The target is a PepSY domain-containing protein from Xanthomonadaceae.

Target sequence, possibly a single domain: MKSLCAGAALGLAVAAAPAAADPSNKWRIEISSDADSAGTIVFELLPVGGEPIAVAVQVPDETDENDVADLIRDTMEAQLAGRYSVEVDDGEDVLVKKLDGAADFDLRVRESTVADLGINLDRE

Starting binder, a nanobody numbered sequentially along its chain: EVQLVESGGGLVQAGGSLGLSCSASGLIFKSYNMGWYRQAPGKQREFVARIYTNGITIYADTVKGRFTISRDNAKNTVYLQMNSLKPEDTAVYYCSSHRSGSPDYWGQGTLVTVSS

Structure prediction before any mutation:
């Protein structure tokens, strides 16, 4: 007797309509500081007309910004290969680009528990 | 001159195992993150695994649970143990080294063929 928690449908619809930035075919993630604590950064990638994809990046304590970028790139590549390309640019920036056949997408930091880490997202 | 030299490739039946090694020279090995990539015919090179200087490892989802990357800093060598091999693992496997502020270095590759 559970099924109806159709409330799931109610509550979750709200989460699916975040204050979305404009979708793009390419996003830049800029890391501007070292990680001062261990933690997790959760990115949410939302393709137009698709379901959100969460990518959780584990960051150790005392990780410098270039290594944070490397961890983000490797974690995203490990999960998104075939649909998106992910590269490090300039040491501390990560470029996420859709591949042919993928939709434009929105990208957000859904949460981060890494203390004092500077993260900025720009559409390109 | 930096050199990365892969070895251990060959022909193996599906379900089998194979271990790759990559010996590095000309760099301070312990200061580099080391990785493996692969390229199947007609496809773009894809990430397989990386081991960081602090020991953290990241694996492509297509190989998690089957492949293990490890390093031995005393021997300047990074390893990729591949278990439960599938025909889709057939590729040229490349060793790579990465350190921010330095060029990436690549080996010439070793061919792994997995037959059914």
């Amino acid at each position: 007797m559970k099924s109806l928690c159709a409330g799931a449908a109610l509550g979750l619809a709200v989460a699916a309509a975040p204050a979305a930035a404009d979708p793009s075919n390419k996003w830049r993630i800029e890391i501007s500081s070292d990680a001062d604590s261990a933690g997790t950064i959760v990115f949410e990638l939302l393709p137009v007309g698709g379901e959100p994809i969460a990518v959780a990046v584990q960051v150790p304590d005392e990780t410098d910004e270039n290594d944070v970028a490397d961890l983000i790139r490797d974690t995203m590549e490990a999960q998104l290969a075939g649909r998106y390309s992910v590269e490090v640019d300039d040491g501390e920036d990560v470029l996420v680009k859709k591949l042919d056949g993928a939709a434009d997408f929105d990208l957000r930091v859904r949460e981060s528990t890494v203390a004092d880490l500077g993260i900025n997202l720009d559409r390109e | 001159e930096v050199q990365l030299v892969e070895s251990g490739g060959g022909l193996v039946q599906a379900g089998g195992s194979l271990g790759l090694s990559c010996s590095a020279s000309g760099l301070i090995f312990k200061s580099y993150n080391m990785g493996w990539y692969r390229q199947a015919p007609g496809k773009q090179r894809e990430f397989v695994a990386r081991i960081y200087t602090n020991g953290i490892t990241i694996y492509a989802d297509t190989v998690k649970g089957r492949f293990t990357i490890s390093r031995d800093n005393a021997k300047n060598t990074v390893y990729l143990q591949m278990n439960s091999l599938k025909p889709e693992d057939t590729a040229v496997y490349y060793c790579s080294s990465h350190r921010s502020g330095s060029p990436d270095y690549w080996g010439q590759g070793t061919l792994v063929t997995v037959s059914s």

All structures and binding effects described here are computed predictions, and none has been measured in a laboratory.

The first candidate, I28D/I56M, pushes predicted binding upward. In the binder's CDR2, I56 rests only against target P60, while the longer, flexible M56 also reaches target Q58 and L71. This wider nonpolar contact may explain the gain, even though binder Y52 loses its hold on target D70 and its hydrogen bond to the L71 backbone. Position 28 in CDR1 makes no lasting contact as either residue, and its contribution cannot be separated. The candidate becomes the parent sequence.

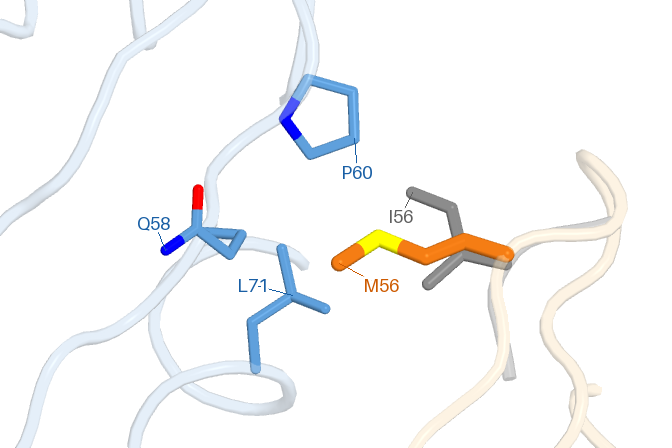
I56M beside target Q58, P60 and L71, with the old side chain in gray, the new one in orange and target residues in blue. Only one of the repeated predictions is pictured each time, with dashes for its possible hydrogen bonds; only those that persist from model to model count as bonds in the text.

For Y59V/H98D, the predicted verdict is much worse, and no reliable binding pose emerges. In the parent sequence, CDR3 residue H98 hydrogen bonds to target D70, while CDR2 residue Y59 only grazes target A78. An aspartate at 98 would set one negative charge against another, which makes it the likelier cause. Neither edit is kept.

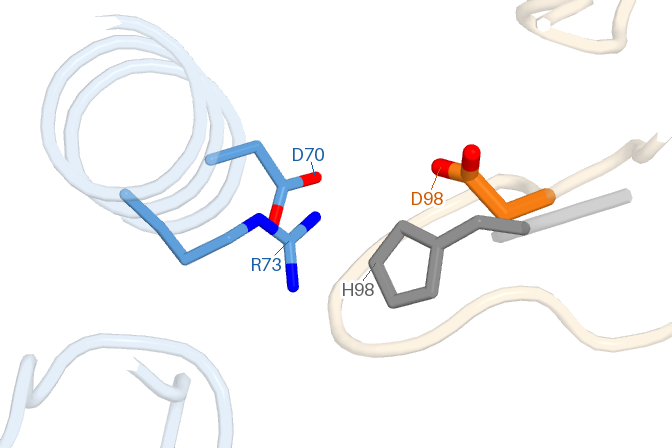
H98D with target D70 and R73.

When N54M/T57I is modeled, the complex is stabilized. Binder N54 in CDR2 hardly reaches target P60, but M54 settles against both P60 and L71, the nonpolar patch that binder M56 already uses. Binder Y52 also recovers its packing and backbone hydrogen bond with target D70. Position 57 has no persistent contact before or after, so better coverage of the patch is the more plausible explanation. Both edits pass into the parent sequence.

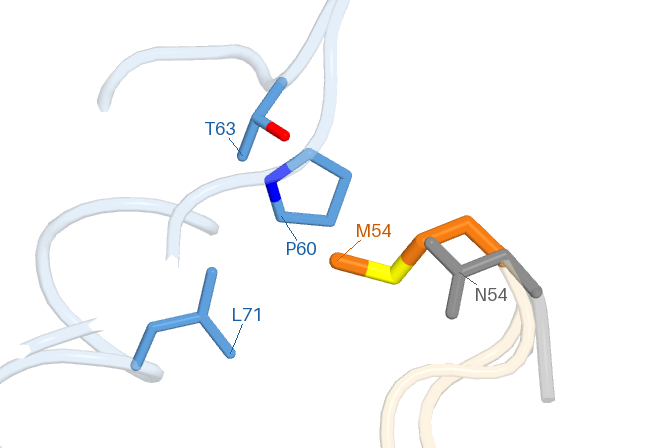
N54M with target P60, T63 and L71.

Incorporating T53S/H98D is predicted to reduce affinity sharply, leaving no dependable pose. Binder T53 in CDR2 has no regular target contact to lose, whereas H98D again replaces the hydrogen-bond partner of target D70 with an acid. The parent sequence stands.

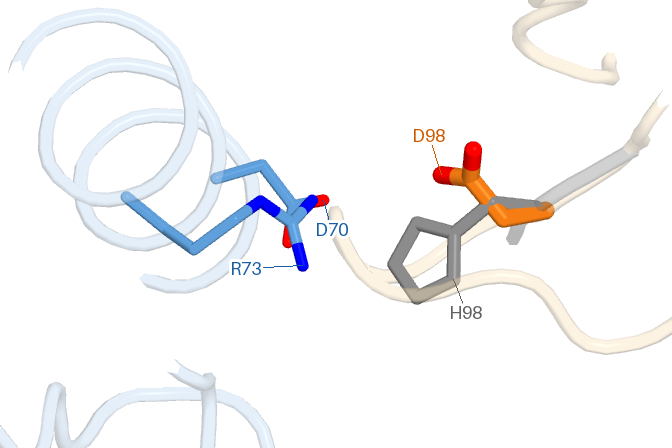
H98D, overlaid on the parent sequence's pose, with target D70 and R73.

Following M34G/H98D, modeled binding is greatly reduced, and the binder again cannot be placed with confidence. M34 in CDR1 makes no sustained contact with the target. H98D has now given this result with three different partners, which points to repulsion from target D70. The candidate is dropped.

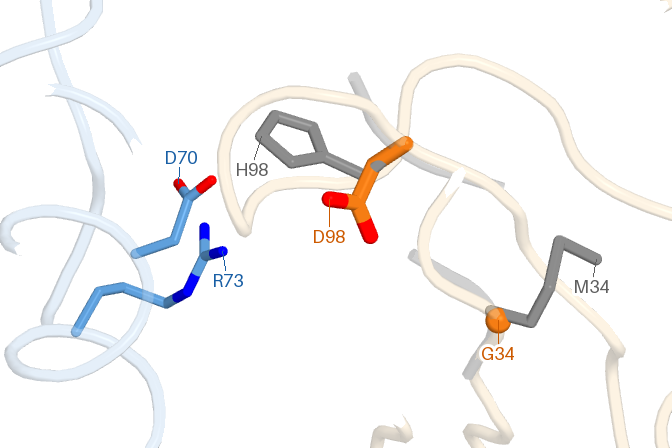
H98D and M34G, overlaid on the parent sequence's pose, with target D70 and R73.

I58L/S100P pushes predicted binding far downward, with no trustworthy pose. In the parent sequence, I58 in CDR2 lies against L71 and D74 on the target's helix, and S100 in CDR3 hydrogen bonds to target N66. Leucine branches at a different point from isoleucine, while proline removes the hydroxyl and constrains the loop. Either could be responsible, and neither is retained.

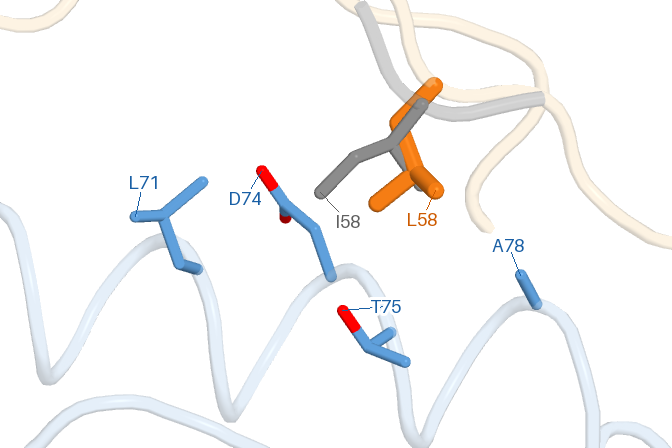
I58L with target L71, D74, T75 and A78.

In a word, the prediction for M34G/T53S is better. Neither binder position holds a contact with the target, before or after. The difference appears at binder S100, which now nestles against target D67 and hydrogen bonds to D67 and D70. The smaller side chains may let the loops settle differently, although the contacts do not show how. This candidate becomes the parent sequence, and its result strengthens the case that H98D caused the losses when these edits appeared earlier.

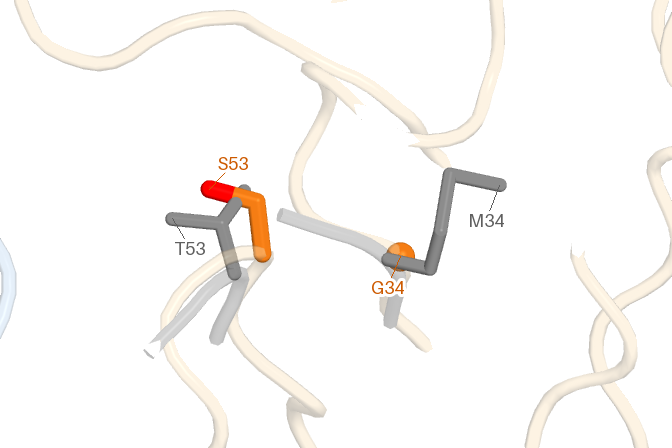
M34G and T53S, with no target residue near enough to be drawn.

When S100D/G101P is modeled, the complex is strongly destabilized. Binder S100 packs against target N66 and D67 and hydrogen bonds to D67 and D70. D100 gives all of this up, touching target G91 instead and bringing its negative charge close to D70. Next door in CDR3, P101 loses the faint contact that glycine has with target N66 and G91. Charge repulsion is a likely cause, perhaps compounded by a stiffer loop. The parent sequence is unchanged.

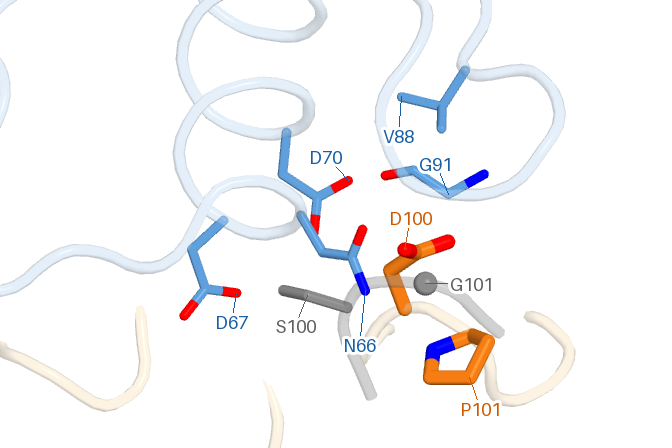
S100D and G101P with target N66, D67, D70, V88 and G91.

Incorporating Y52W/Y59S is expected to cut affinity severely. In CDR2, W52 keeps tyrosine's packing on target D70 and L71 and a hydrogen bond to D74, and it adds contact with D67, but it loses the bond to the D70 backbone. Binder M54 and M56 also come away from target L71, and framework residue F47 from D74, suggesting that the larger ring displaces its neighbors. Binder position 59 just brushes target A78 as either residue. The edits are discarded.

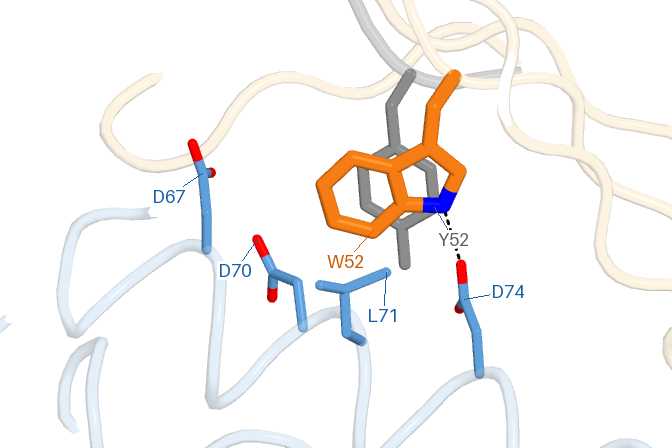
Y52W with target D67, D70, L71 and D74.

Following Y52H/M56W, predicted binding is much weaker. The shorter H52 hydrogen bonds to target D67 but abandons tyrosine's contacts with D70, L71 and D74. W56 keeps target P60 and L71 and trades Q58 for T63 and D67, while binder M54 and I58 lose L71. New hydrogen bonds from binder Y37 to target E77 and from binder H98 to target R73 apparently cannot make up for the disrupted center of the interface. The parent sequence stays.

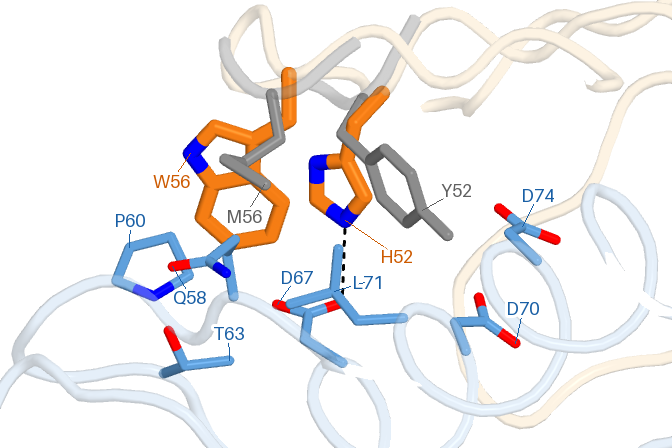
Y52H and M56W with target Q58, P60, T63, D67, D70, L71 and D74.

Y52W/G101P pushes predicted binding steeply downward. Binder W52 again adds target D67 and loses the hydrogen bond to the D70 backbone. Binder F47 parts from target D74, M54 from L71 and M56 from Q58, although binder Y37 gains a hydrogen bond to E77. P101 retains only a glancing contact with target N66. The resemblance to the earlier Y52W candidate suggests that tryptophan fits poorly here, though the proline may add to the cost. Neither edit is kept.

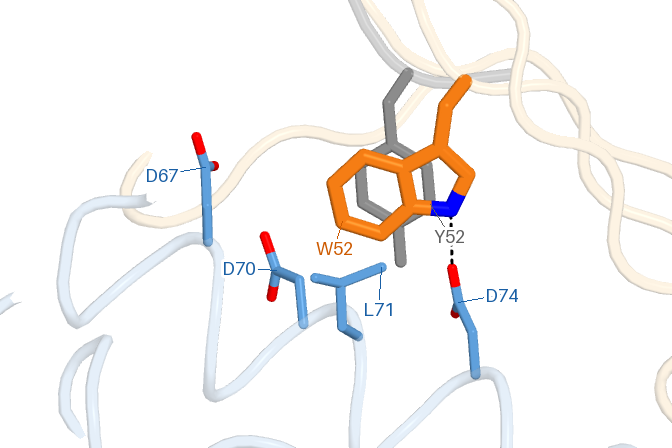
Y52W with target D67, D70, L71 and D74.

Summed up briefly, Y59D/G101P is predicted to be far worse. Both binder positions keep their marginal contacts, 59 with target A78 and 101 with N66 and G91. Elsewhere, binder S100 lets go of target D67 and M54 loses L71. Binder R99 gains a salt bridge to target D67, the S100 backbone a hydrogen bond to D70, and Y37 one to E77. With gains as well as losses, the contacts do not explain so large a drop, though proline may be reshaping CDR3. The parent sequence remains in place.

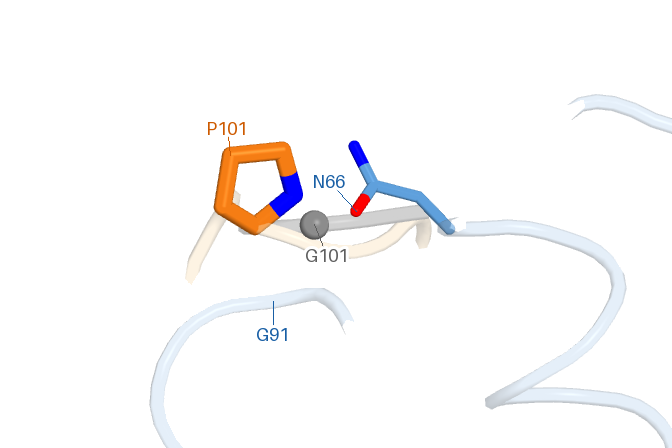
G101P with target N66 and G91.

When M56I/H98N is modeled, the complex is destabilized. Returning binder position 56 to isoleucine preserves contact with target P60 and L71 but gives up Q58. The neutral N98 still hydrogen bonds to target D70, yet nearby binder S100 loses its bonds to D67 and D70 and its packing on D67. Both changes could contribute, and the candidate is set aside.

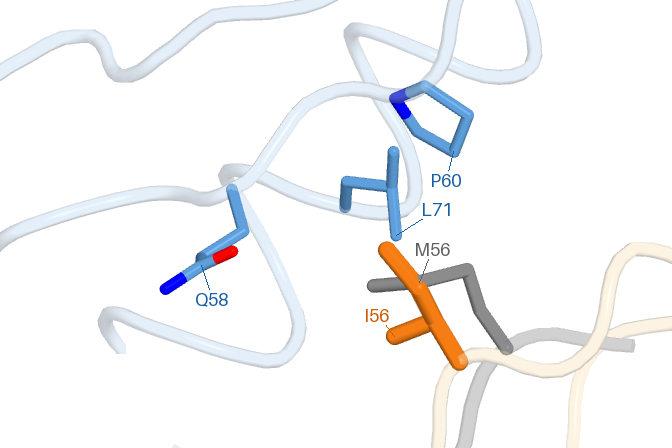
M56I with target Q58, P60 and L71.

Incorporating Y52K/G101Y is predicted to lower affinity drastically, and no convincing pose is found. Lysine might seem suited to an acidic helix, but it lacks the ring and hydroxyl with which binder Y52 engages target D70, L71 and D74. G101Y also puts a bulky ring where CDR3 has a flexible glycine, so the cause is ambiguous. The edits are not carried forward.

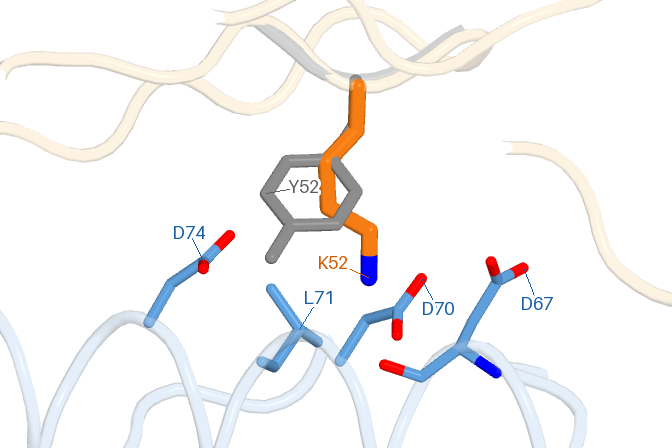
Y52K, overlaid on the parent sequence's pose, with target D67, D70, L71 and D74.

Following I58V/S100P, computed binding falls a long way. The shorter binder V58 still meets target D74 but no longer reaches L71. P100 stays against target N66 but, lacking a hydroxyl, loses serine's bonds to D67 and D70. Binder F47 also leaves target A78, while Y52 gains a hydrogen bond to the L71 backbone. Nonpolar and polar contacts both suffer, and the parent sequence is retained.

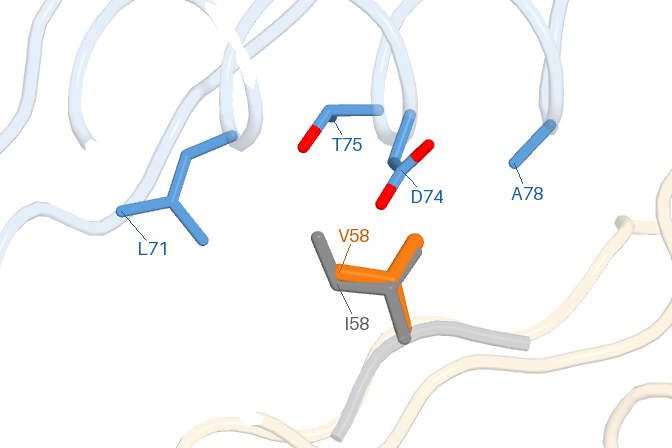
I58V with target L71, D74, T75 and A78.

I58F/S100T pushes predicted binding well downward. Binder F58 still contacts target L71 and D74, but the pose moves and binder F47 loses D74, E77 and A78 altogether, possibly because the new ring needs more room. T100 merely skims target N66 and G91. Binder N33 and Y52 pick up contacts with target D67, and Y52 bonds to the L71 backbone, evidently without compensating. The candidate is not adopted.

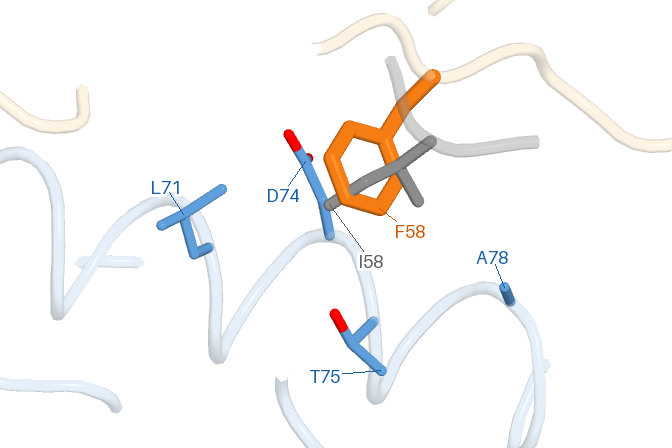
I58F with target L71, D74, T75 and A78.

The one-word prediction for M54K/M56N is worse. Binder K54 exchanges packing on target P60 and L71 for a hydrogen bond to the backbone of target E62. N56 keeps only P60, losing Q58 and L71, and binder S100 no longer packs against target D67. Polar side chains seem to be poor substitutes for methionine over this nonpolar patch. The parent sequence keeps its methionines.

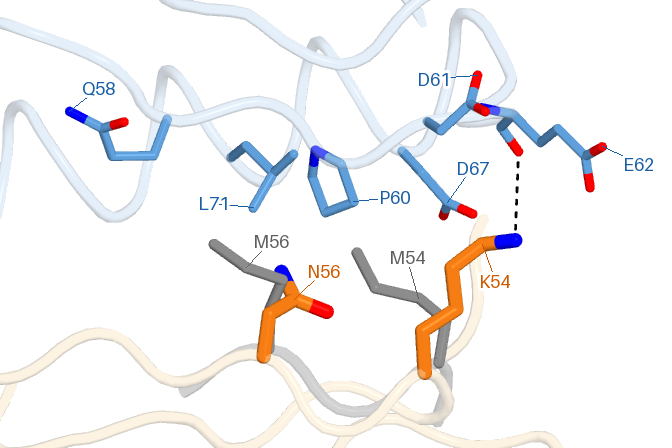
M54K and M56N with target Q58, P60, D61, E62, D67 and L71.

When I58V/S100T is modeled, the complex is greatly destabilized. Binder V58 again falls short of target L71. T100 rests on target N66 but makes none of serine's hydrogen bonds to D67 and D70, perhaps because its extra methyl group hinders the placement of the hydroxyl. Other contacts hold, so the loss is probably local to one or both positions. Neither edit is kept.

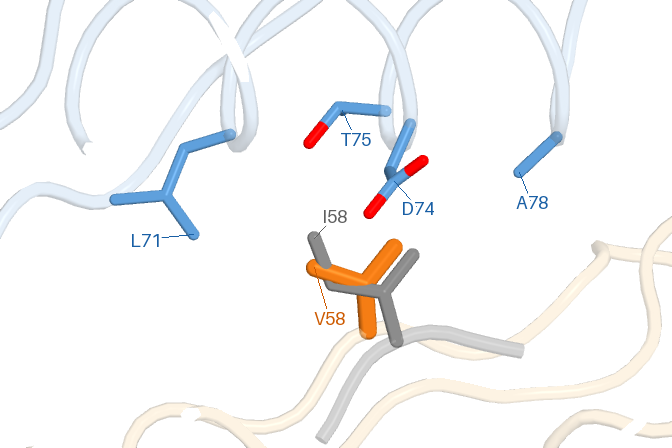
I58V with target L71, D74, T75 and A78.

The best design overall is the parent sequence established by M34G/T53S, which carries I28D/M34G/T53S/N54M/I56M/T57I. It is predicted to bind far better than the starting nanobody, and its interface is modeled with confidence.

Final sequence: EVQLVESGGGLVQAGGSLGLSCSASGLDFKSYNGGWYRQAPGKQREFVARIYSMGMIIYADTVKGRFTISRDNAKNTVYLQMNSLKPEDTAVYYCSSHRSGSPDYWGQGTLVTVSS

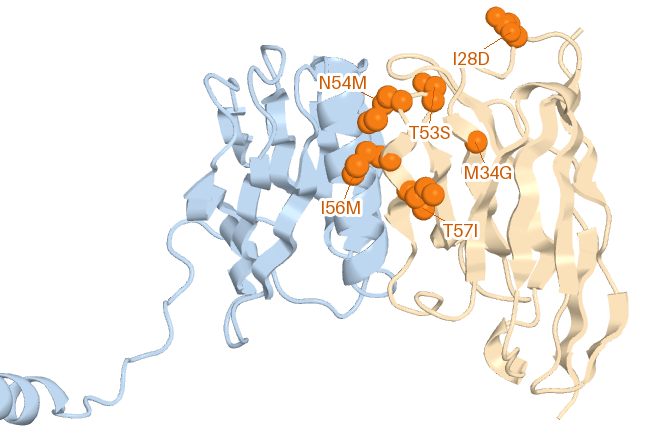
The whole final complex, with the target in pale blue, the binder in pale orange and side chains that differ from the start as orange spheres.

The predictions favor a binder that follows the target's helix from N66 to A78 and covers the adjoining patch formed by P60 and L71. At the center, they favor tyrosine at binder position 52, which combines packing on target D70 and L71 with hydrogen bonds to D74 and the D70 backbone. Flexible, nonpolar methionines suit binder positions 54 and 56 over the patch, and isoleucine at 58 spans target L71 and D74. Toward the helix's far end, binder F47 packs on target D74, E77 and A78, R50 forms a salt bridge with D74 despite lying near R73, and D61 makes a backbone hydrogen bond with A78. These three binder residues are never edited, so alternatives are untested.

In CDR3, the predictions favor hydrogen-bond donors facing target D67 and D70: histidine at 98 and a small serine at 100, followed by glycine at 101. They disfavor acids at binder positions 98 and 100, proline at 100 or 101, threonine at 100, polar replacements for the methionines, and changes of size or shape at 52 and 58. Because the edits come in pairs, these preferences are inferences, firmest where a pattern recurs, as with H98D. New hydrogen bonds or salt bridges are not enough in the candidates that loosen the modeled packing around target L71.